An arginine on a strand of the target sits among the residues that meet the nanobody's CDR3 loop, while a lysine on a target loop faces CDR2. The target is a YcaO domain-containing protein from Chromatiaceae, and the sequence shown may be just one domain of it.

Target: MTSELLLHFEESLDAETREDLIARLADQLGVSAETHQSEKPHLMFLPTDPERSPPHRVLAAVREQGYHVRIVDL

Starting nanobody (VHH): EVQLVESGGGLVQPGGSLRLSCAASGFTSSDPDSSWVRQAPGKGLEWVADIYGSGGNTYYVDSVKGRFTISRDNAKKSLYLQMNSLRAEDTAVYYCARADDSGNPDYLNYHRGQGTLVTVSS

Predicted structure:
């Protein structure tokens, strides 16, 4: 069962930064590097696995990279 | 009670203009991050324009840059989207989405209204 998180960053992410972050998250949490549908600099769609990449682990991993992130609840 | 009401949609010819409005009530934040998102028939949601931060920074998806302008009026609790040089590809239901930032460190809530239909057709 696959979930999707929408992340909001206080930082403005360019394409290279976004790609690097997704690669690190894929390595740490097994999230898919293939699904990137938002080009908005402060938003990231992240397909997740409830067992490997629950929201709290995603937030922690992103914050370890130095970003100020929250989950968008829409 | 948080409410968002979009208005201003309608039928317009290619090259025409429309101004969408979003009236908000029940929000406590003075500078909420606010967005227009759209959903074309049979497609997913697309984040079209955003106004964020205390300085009113803006972002636009590439397909609307130079044609659409997002603005807000915090005194009237309103969000606007000026849409010029409309194209058939802009046909969609347009939703305003506003952040309700209660200070939660983990979550940023966005609320959206019922949407307003924009049809660009000759």
């Amino acid at each position: 069962m696959t979930s999707e998180l929408l992340l909001h960053f206080e930082e403005s992410l360019d394409a290279e930064t976004r790609e690097d972050l997704i690669a690190r998250l894929a390595d740490q949490l097994g999230v898919s590097a293939e699904t990137h549908q938002s080009e908005k600099p402060h938003l990231m769609f992240l397909p997740t696995d409830p067992e490997r990449s629950p929201p709290h682990r995603v937030l922690a991993a992103v914050r370890e990279q130095g970003y100020h992130v929250r989950i968008v609840d829409l | 009670e948080v409410q968002l009401v979009e208005s201003g949609g309608g039928l317009v010819q290619p090259g025409g203009s429309l101004r969408l409005s979003c009236a908000a009530s029940g929000f406590t934040s003075s500078d909420p991050d606010s967005s227009w998102v759209r959903q074309a028939p049979g497609k997913g949601l697309e984040w079209v324009a955003d106004i964020y931060g205390s300085g009113g920074n803006t972002y636009y998806v590439d397909s609307v840059k130079g044609r659409f302008t997002i603005s807000r009026d915090n005194a009237k609790k309103s969000l606007y989207l000026q849409m010029n040089s409309l194209r058939a590809e802009d046909t969609a239901v347009y939703y305003c989405a506003r952040a309700d930032d209660s200070g939660n460190p983990d979550y940023l809530n966005y609320h959206r209204g019922q949407g307003t239909l924009v049809t660009v057709s000759s």

All structures and effects on binding here are computed, not measured in an experiment. Residues are numbered sequentially along each chain, without an antibody scheme. Every change is made in the binder, and each mutant is compared with the reference, the best design so far.

## Mutant 1: N57L

Asn57 in CDR2 has no steady contact with the target, so what does N57L do? The mutant comes out about level in the prediction and is not kept. Leucine finds no lasting partner either, which probably explains the tie.

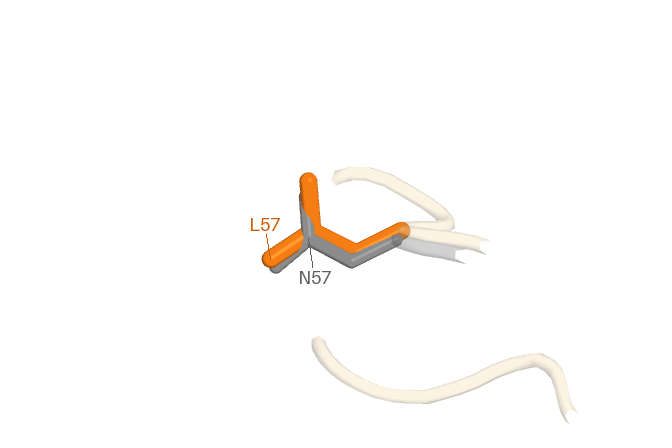
N57L is shown with the old binder overlaid on the new pose, the old side chain gray and the new orange; target residues, blue in close-ups, are too distant to draw. These views use one predicted model apiece and draw its polar contacts as dashes; a bond that most other predictions lack is treated as absent in the text.

## Mutant 2: P32D

Does P32D matter, given that Pro32 in CDR1 holds on to no target residue? The prediction puts it neither ahead nor behind, so proline stays. The aspartate also forms no stable contact.

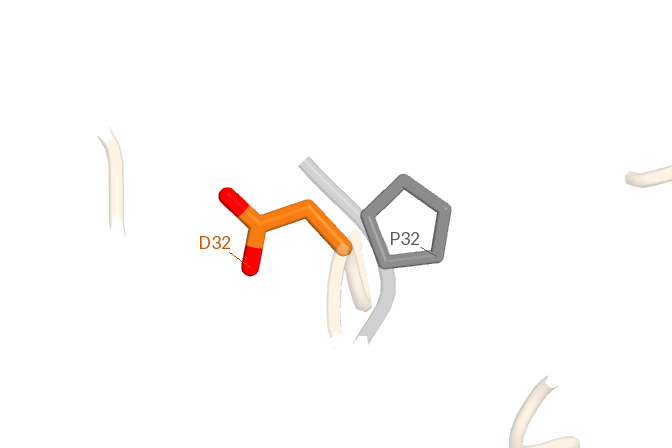
P32D is shown with the old binder overlaid on the new pose and no target residue in range.

## Mutant 3: G55D

Gly55 in CDR2 also lacks a steady partner; what follows from G55D? This mutant comes out ahead in the prediction and becomes the reference. Asp55 makes no consistent contact in this model, but the binder's framework Trp47 gains a backbone hydrogen bond to target Lys40 and packs against target Phe45. Replacing a flexible glycine may settle CDR2 and help indirectly.

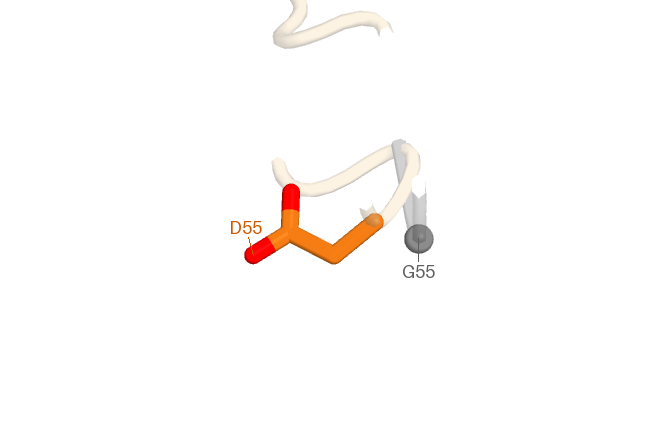
G55D is shown with the old binder overlaid on the new pose and no target residue near enough to draw.

## Mutant 4: D33E

Asp33 in CDR1 only grazes target His8. What happens when D33E lengthens it? The change comes out behind in the prediction and is dropped. Glu33 forms a salt bridge with target Lys40, but binder Trp47 loses its hydrogen bond to that lysine, and binder Arg112 leaves target Leu74. The new pairing may pull the interface out of alignment.

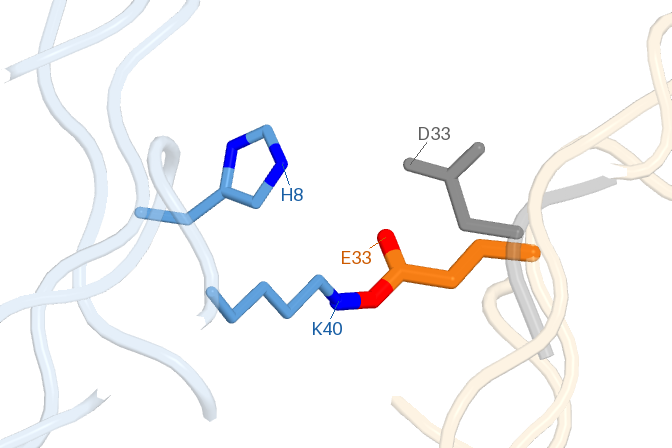
D33E is shown with target His8 and Lys40.

## Mutant 5: H111W

His111 in CDR3 makes no sustained target contact. How does the larger ring of H111W fare? In the prediction it comes out behind, and histidine stays. Tryptophan does not engage the target either, so the contacts leave this result unexplained.

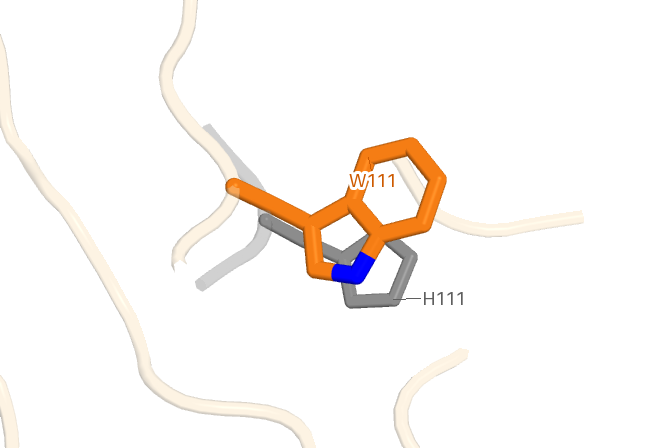
H111W is shown with no target residue close enough to draw.

## Mutant 6: D101E

Asp101 in CDR3 forms a salt bridge with target Arg70. What does D101E, with the same charge and one more carbon, do? It comes out far behind in the prediction. The bridge survives, but binder Trp47 loses its packing against target Phe45 and Val72, and binder Lys65 loses a salt bridge to target Glu39. Accommodating the extra length may shift the whole binder.

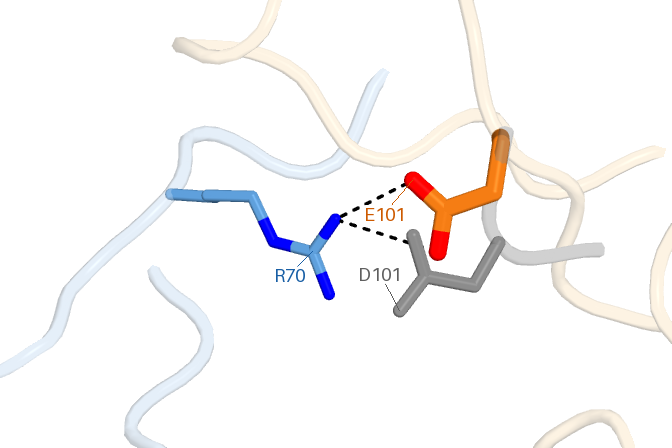
D101E is shown beside target Arg70.

## Mutant 7: L108N

Leu108 in CDR3 rests against target His8 and Arg70, and its backbone hydrogen-bonds to those of target Ile71 and Asp73. What about the polar side chain of L108N? The prediction places it far behind, with no reliable pose for the complex. Leucine's nonpolar bulk probably supports this strand-like pairing.

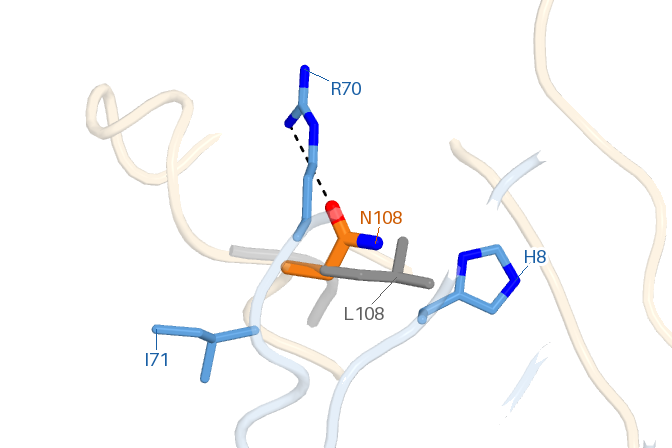
L108N is shown with target His8, Arg70 and Ile71.

## Mutant 8: D101S

What if D101S replaces Asp101, the salt-bridge partner of target Arg70, with a small neutral residue? The mutant comes out far behind in the prediction and cannot be placed on the target with confidence. Together with D101E, this suggests that both charge and length matter here.

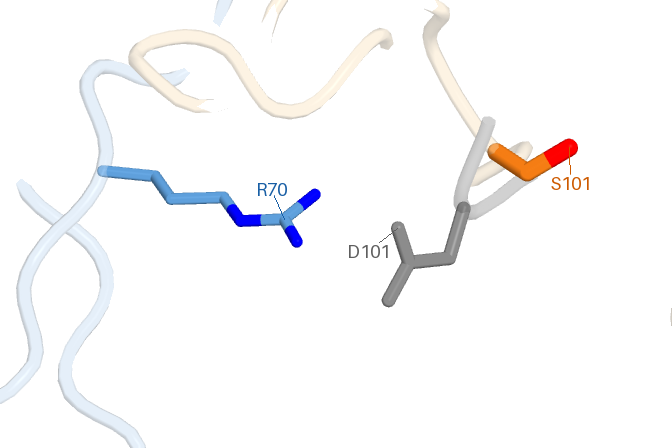
D101S is shown with target Arg70.

## Mutant 9: Y59K

In the reference, Tyr59 of CDR2 lies against target Pro41. How does Y59K compare? Lysine comes out far behind in the prediction. It merely brushes target Glu39, while binder Trp47 loses its hydrogen bond to target Lys40 and its contact with target Val72. A flexible, charged chain seems a poor substitute for a flat ring against proline.

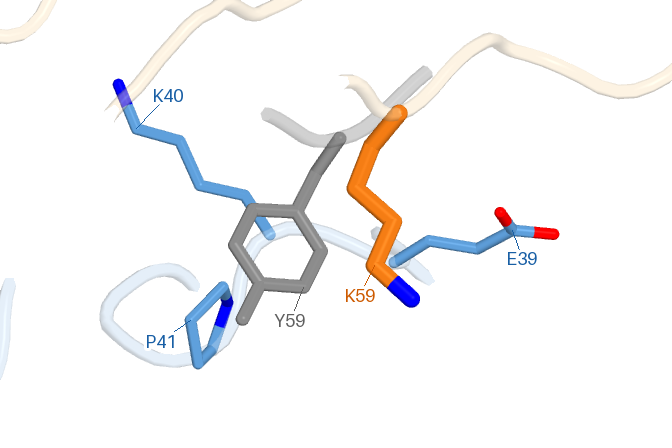
Y59K is shown with target Glu39, Lys40 and Pro41.

## Mutant 10: Y110L

Tyr110 in CDR3 packs against target Val72 and Leu74 and pairs backbone to backbone with target Asp73. What is the effect of Y110L? It falls far behind in the prediction, leaving the G55D design as the reference. No dependable pose emerges; leucine is nonpolar too, but may be too small to cover this patch.

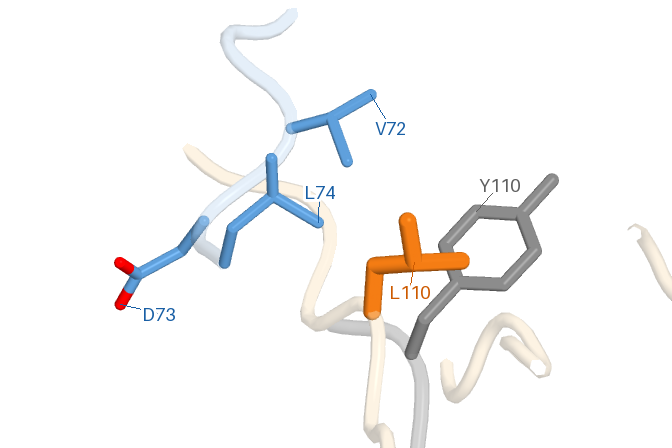
Y110L is shown with target Val72, Asp73 and Leu74.

## Mutant 11: N57L

Asn57 still has no steady target contact. What does N57L do with Asp55 present? It comes out ahead in the prediction, making G55D/N57L the reference. Leu57 now packs against target Pro41. Target Glu39 loses both a like-charge neighbour, binder Asp62, and a salt bridge with binder Lys65. Since the same change was neutral earlier, Asp55 may position the loop so that leucine can reach the proline.

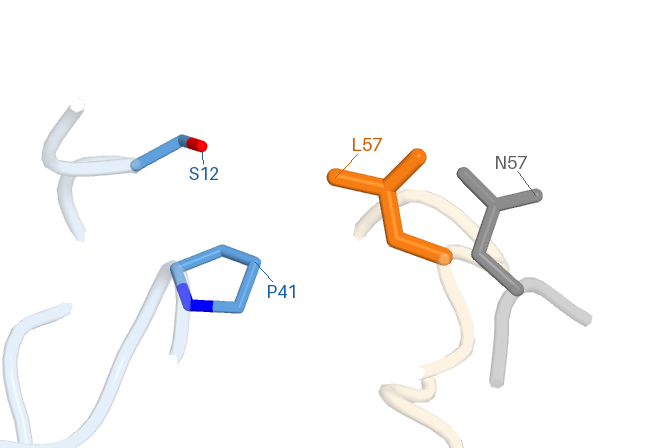
N57L is shown with target Ser12 and Pro41.

## Mutant 12: D33E

Binder Asp33 now hydrogen-bonds to target His8. How does D33E fare in this setting? The prediction has it far behind. Glu33 keeps that bond and adds a salt bridge to target Lys40, but binder Trp47 loses its bond to Lys40 and its packing against target Val72. Binder Asp62 also moves near the like-charged target Glu39. As before, the longer acid appears to gain a partner at its neighbours' expense.

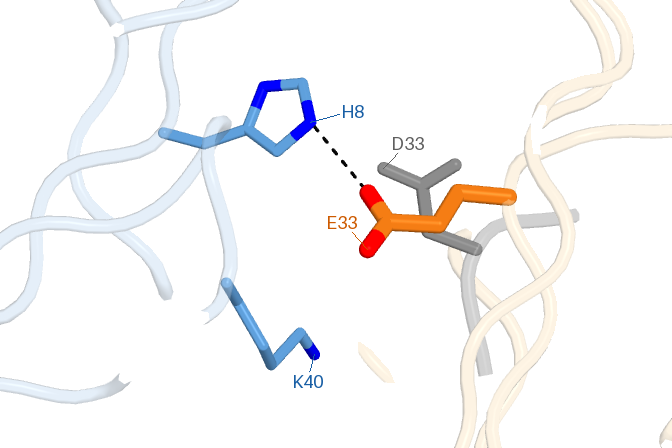
D33E is shown beside target His8 and Lys40.

## Mutant 13: D106W

Asp106 in CDR3 touches target Leu59, forms a salt bridge with target Arg63 and shares a backbone hydrogen bond with target Ile71. Where does D106W land? It comes out behind in the prediction. Tryptophan retains the packing and the backbone bond, so the missing salt bridge is the likely cost.

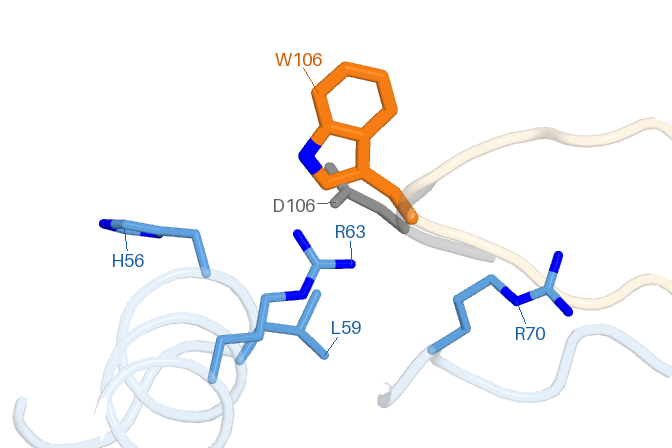
D106W is shown with target His56, Leu59, Arg63 and Arg70.

## Mutant 14: D50T

Asp50 in CDR2 lies against target Lys40 and pairs with its charge. What comes of D50T? The mutant ends up far behind in the prediction. Threonine makes no lasting target contact, which suggests that this salt bridge is an important anchor.

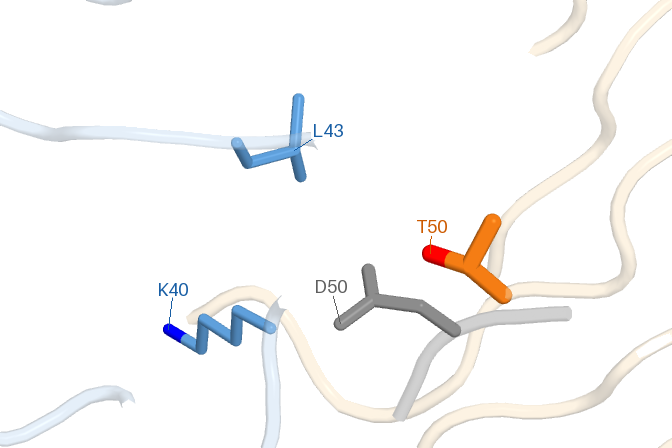
D50T is shown with target Lys40 and Leu43.

## Mutant 15: P105M

Pro105 in CDR3 makes a backbone hydrogen bond to target Arg63. Does P105M make a difference? Methionine comes out far behind in the prediction, and its pose is uncertain. Proline restricts the backbone, so it may hold CDR3 in a shape that fits the target.

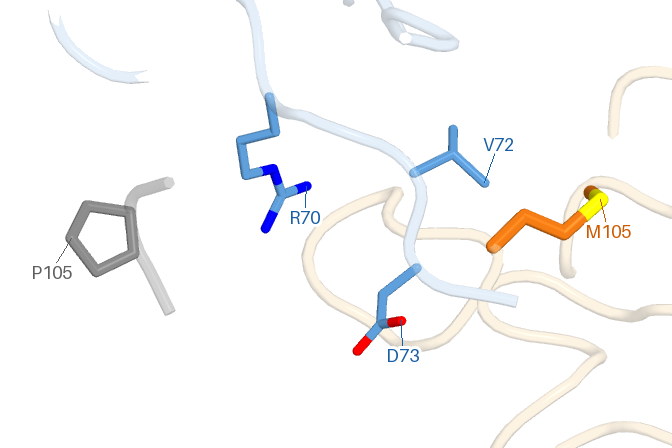
P105M is overlaid on the earlier design's pose, with target Arg70, Val72 and Asp73.

## Mutant 16: L108E

Binder Leu108 packs against target His8 and Arg70, with backbone bonds to target Ile71 and Asp73. What happens when L108E puts an acid there? In the prediction, it comes out far behind. Glu108 keeps these contacts and adds a hydrogen bond to His8, so contacts alone do not explain the drop. As with asparagine, partly burying a polar group may be costly.

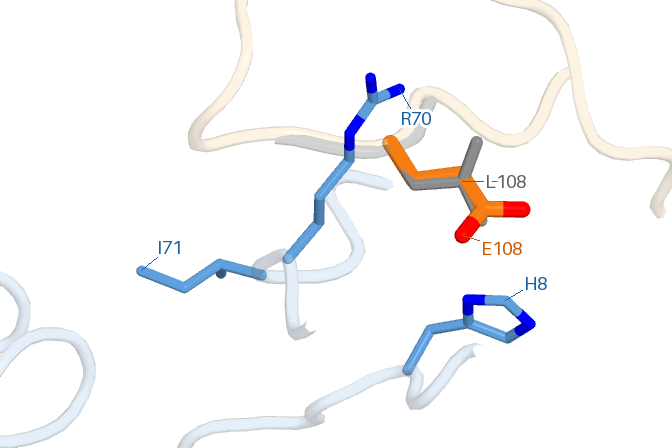
L108E is shown with target His8, Arg70 and Ile71.

## Mutant 17: S54N

Ser54 in CDR2 has only a glancing contact with target His42. What does S54N bring? It comes out roughly even in the prediction and is not kept. Asn54 has no steady partner, and binder Trp47 loses its hydrogen bond to target Lys40. Losing that bond alone therefore seems unlikely to explain the earlier setbacks.

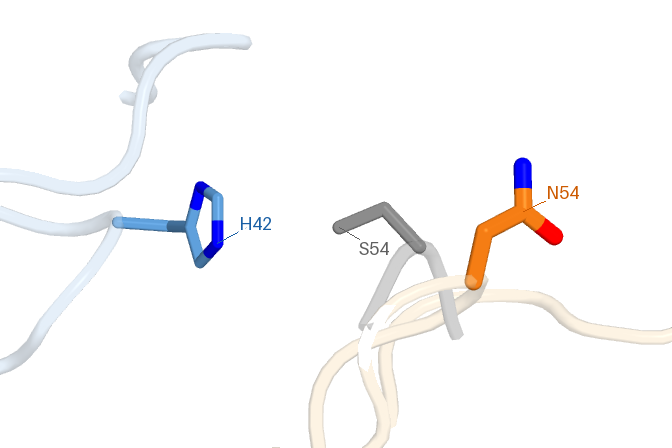
S54N is shown with target His42.

## Mutant 18: Y59L

Binder Tyr59 now lies across target Glu39, Lys40 and Pro41. How does Y59L perform? The prediction leaves it far behind, without a trustworthy pose. Since neither lysine nor leucine substitutes, tyrosine's broad ring is probably what suits this target loop.

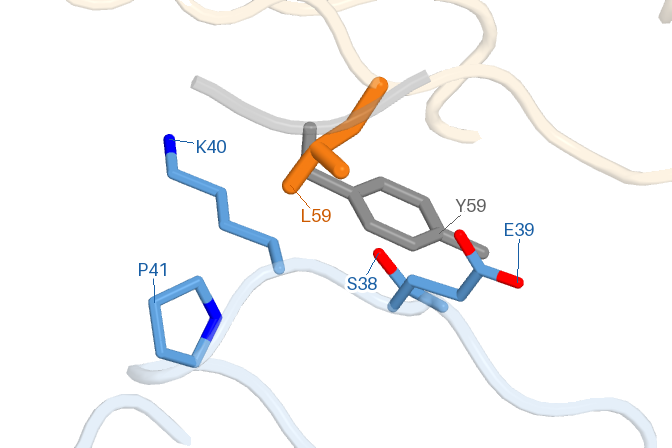
Y59L is shown with target Ser38, Glu39, Lys40 and Pro41.

## What the predictions favor

The best design is G55D/N57L, which comes out far ahead of the start in the prediction. Its interface is modelled with moderate confidence, and in it binder Asp55 packs against and hydrogen-bonds to target His42.

Final nanobody: EVQLVESGGGLVQPGGSLRLSCAASGFTSSDPDSSWVRQAPGKGLEWVADIYGSDGLTYYVDSVKGRFTISRDNAKKSLYLQMNSLRAEDTAVYYCARADDSGNPDYLNYHRGQGTLVTVSS

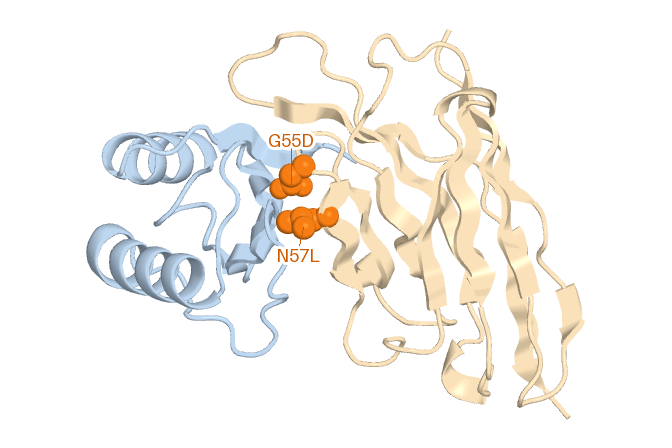
The final complex is shown with the target pale blue, the binder pale orange and the side chains that differ from the start as orange spheres.

The predictions favor a CDR3 that pairs its backbone with target Ile71 and Asp73. They favor nonpolar Leu108 against target His8 and Arg70, aromatic Tyr110 over target Val72 and Leu74, and Pro105, probably for loop shape. Aspartates suit the target's positive charges: binder Asp50 meets Lys40, Asp101 meets Arg70 and, with a smaller penalty for the replacement tried, Asp106 meets Arg63.

Against the target loop from Glu39 to His42, the predictions favor the binder's Tyr59 ring, Asp55 and, once that aspartate is present, nonpolar Leu57. Framework Trp47 covers a hydrophobic patch of the target in the model, though it is never varied.

The predictions argue against lengthening the binder's aspartates at 33 and 101, removing the acids at 50, 101 and 106, making 108 polar, trading the tyrosines at 59 and 110 for non-aromatic residues, or placing methionine at 105 or tryptophan at 111. An added salt bridge or hydrogen bond does not by itself improve predicted binding; it has to fit with the rest of the interface.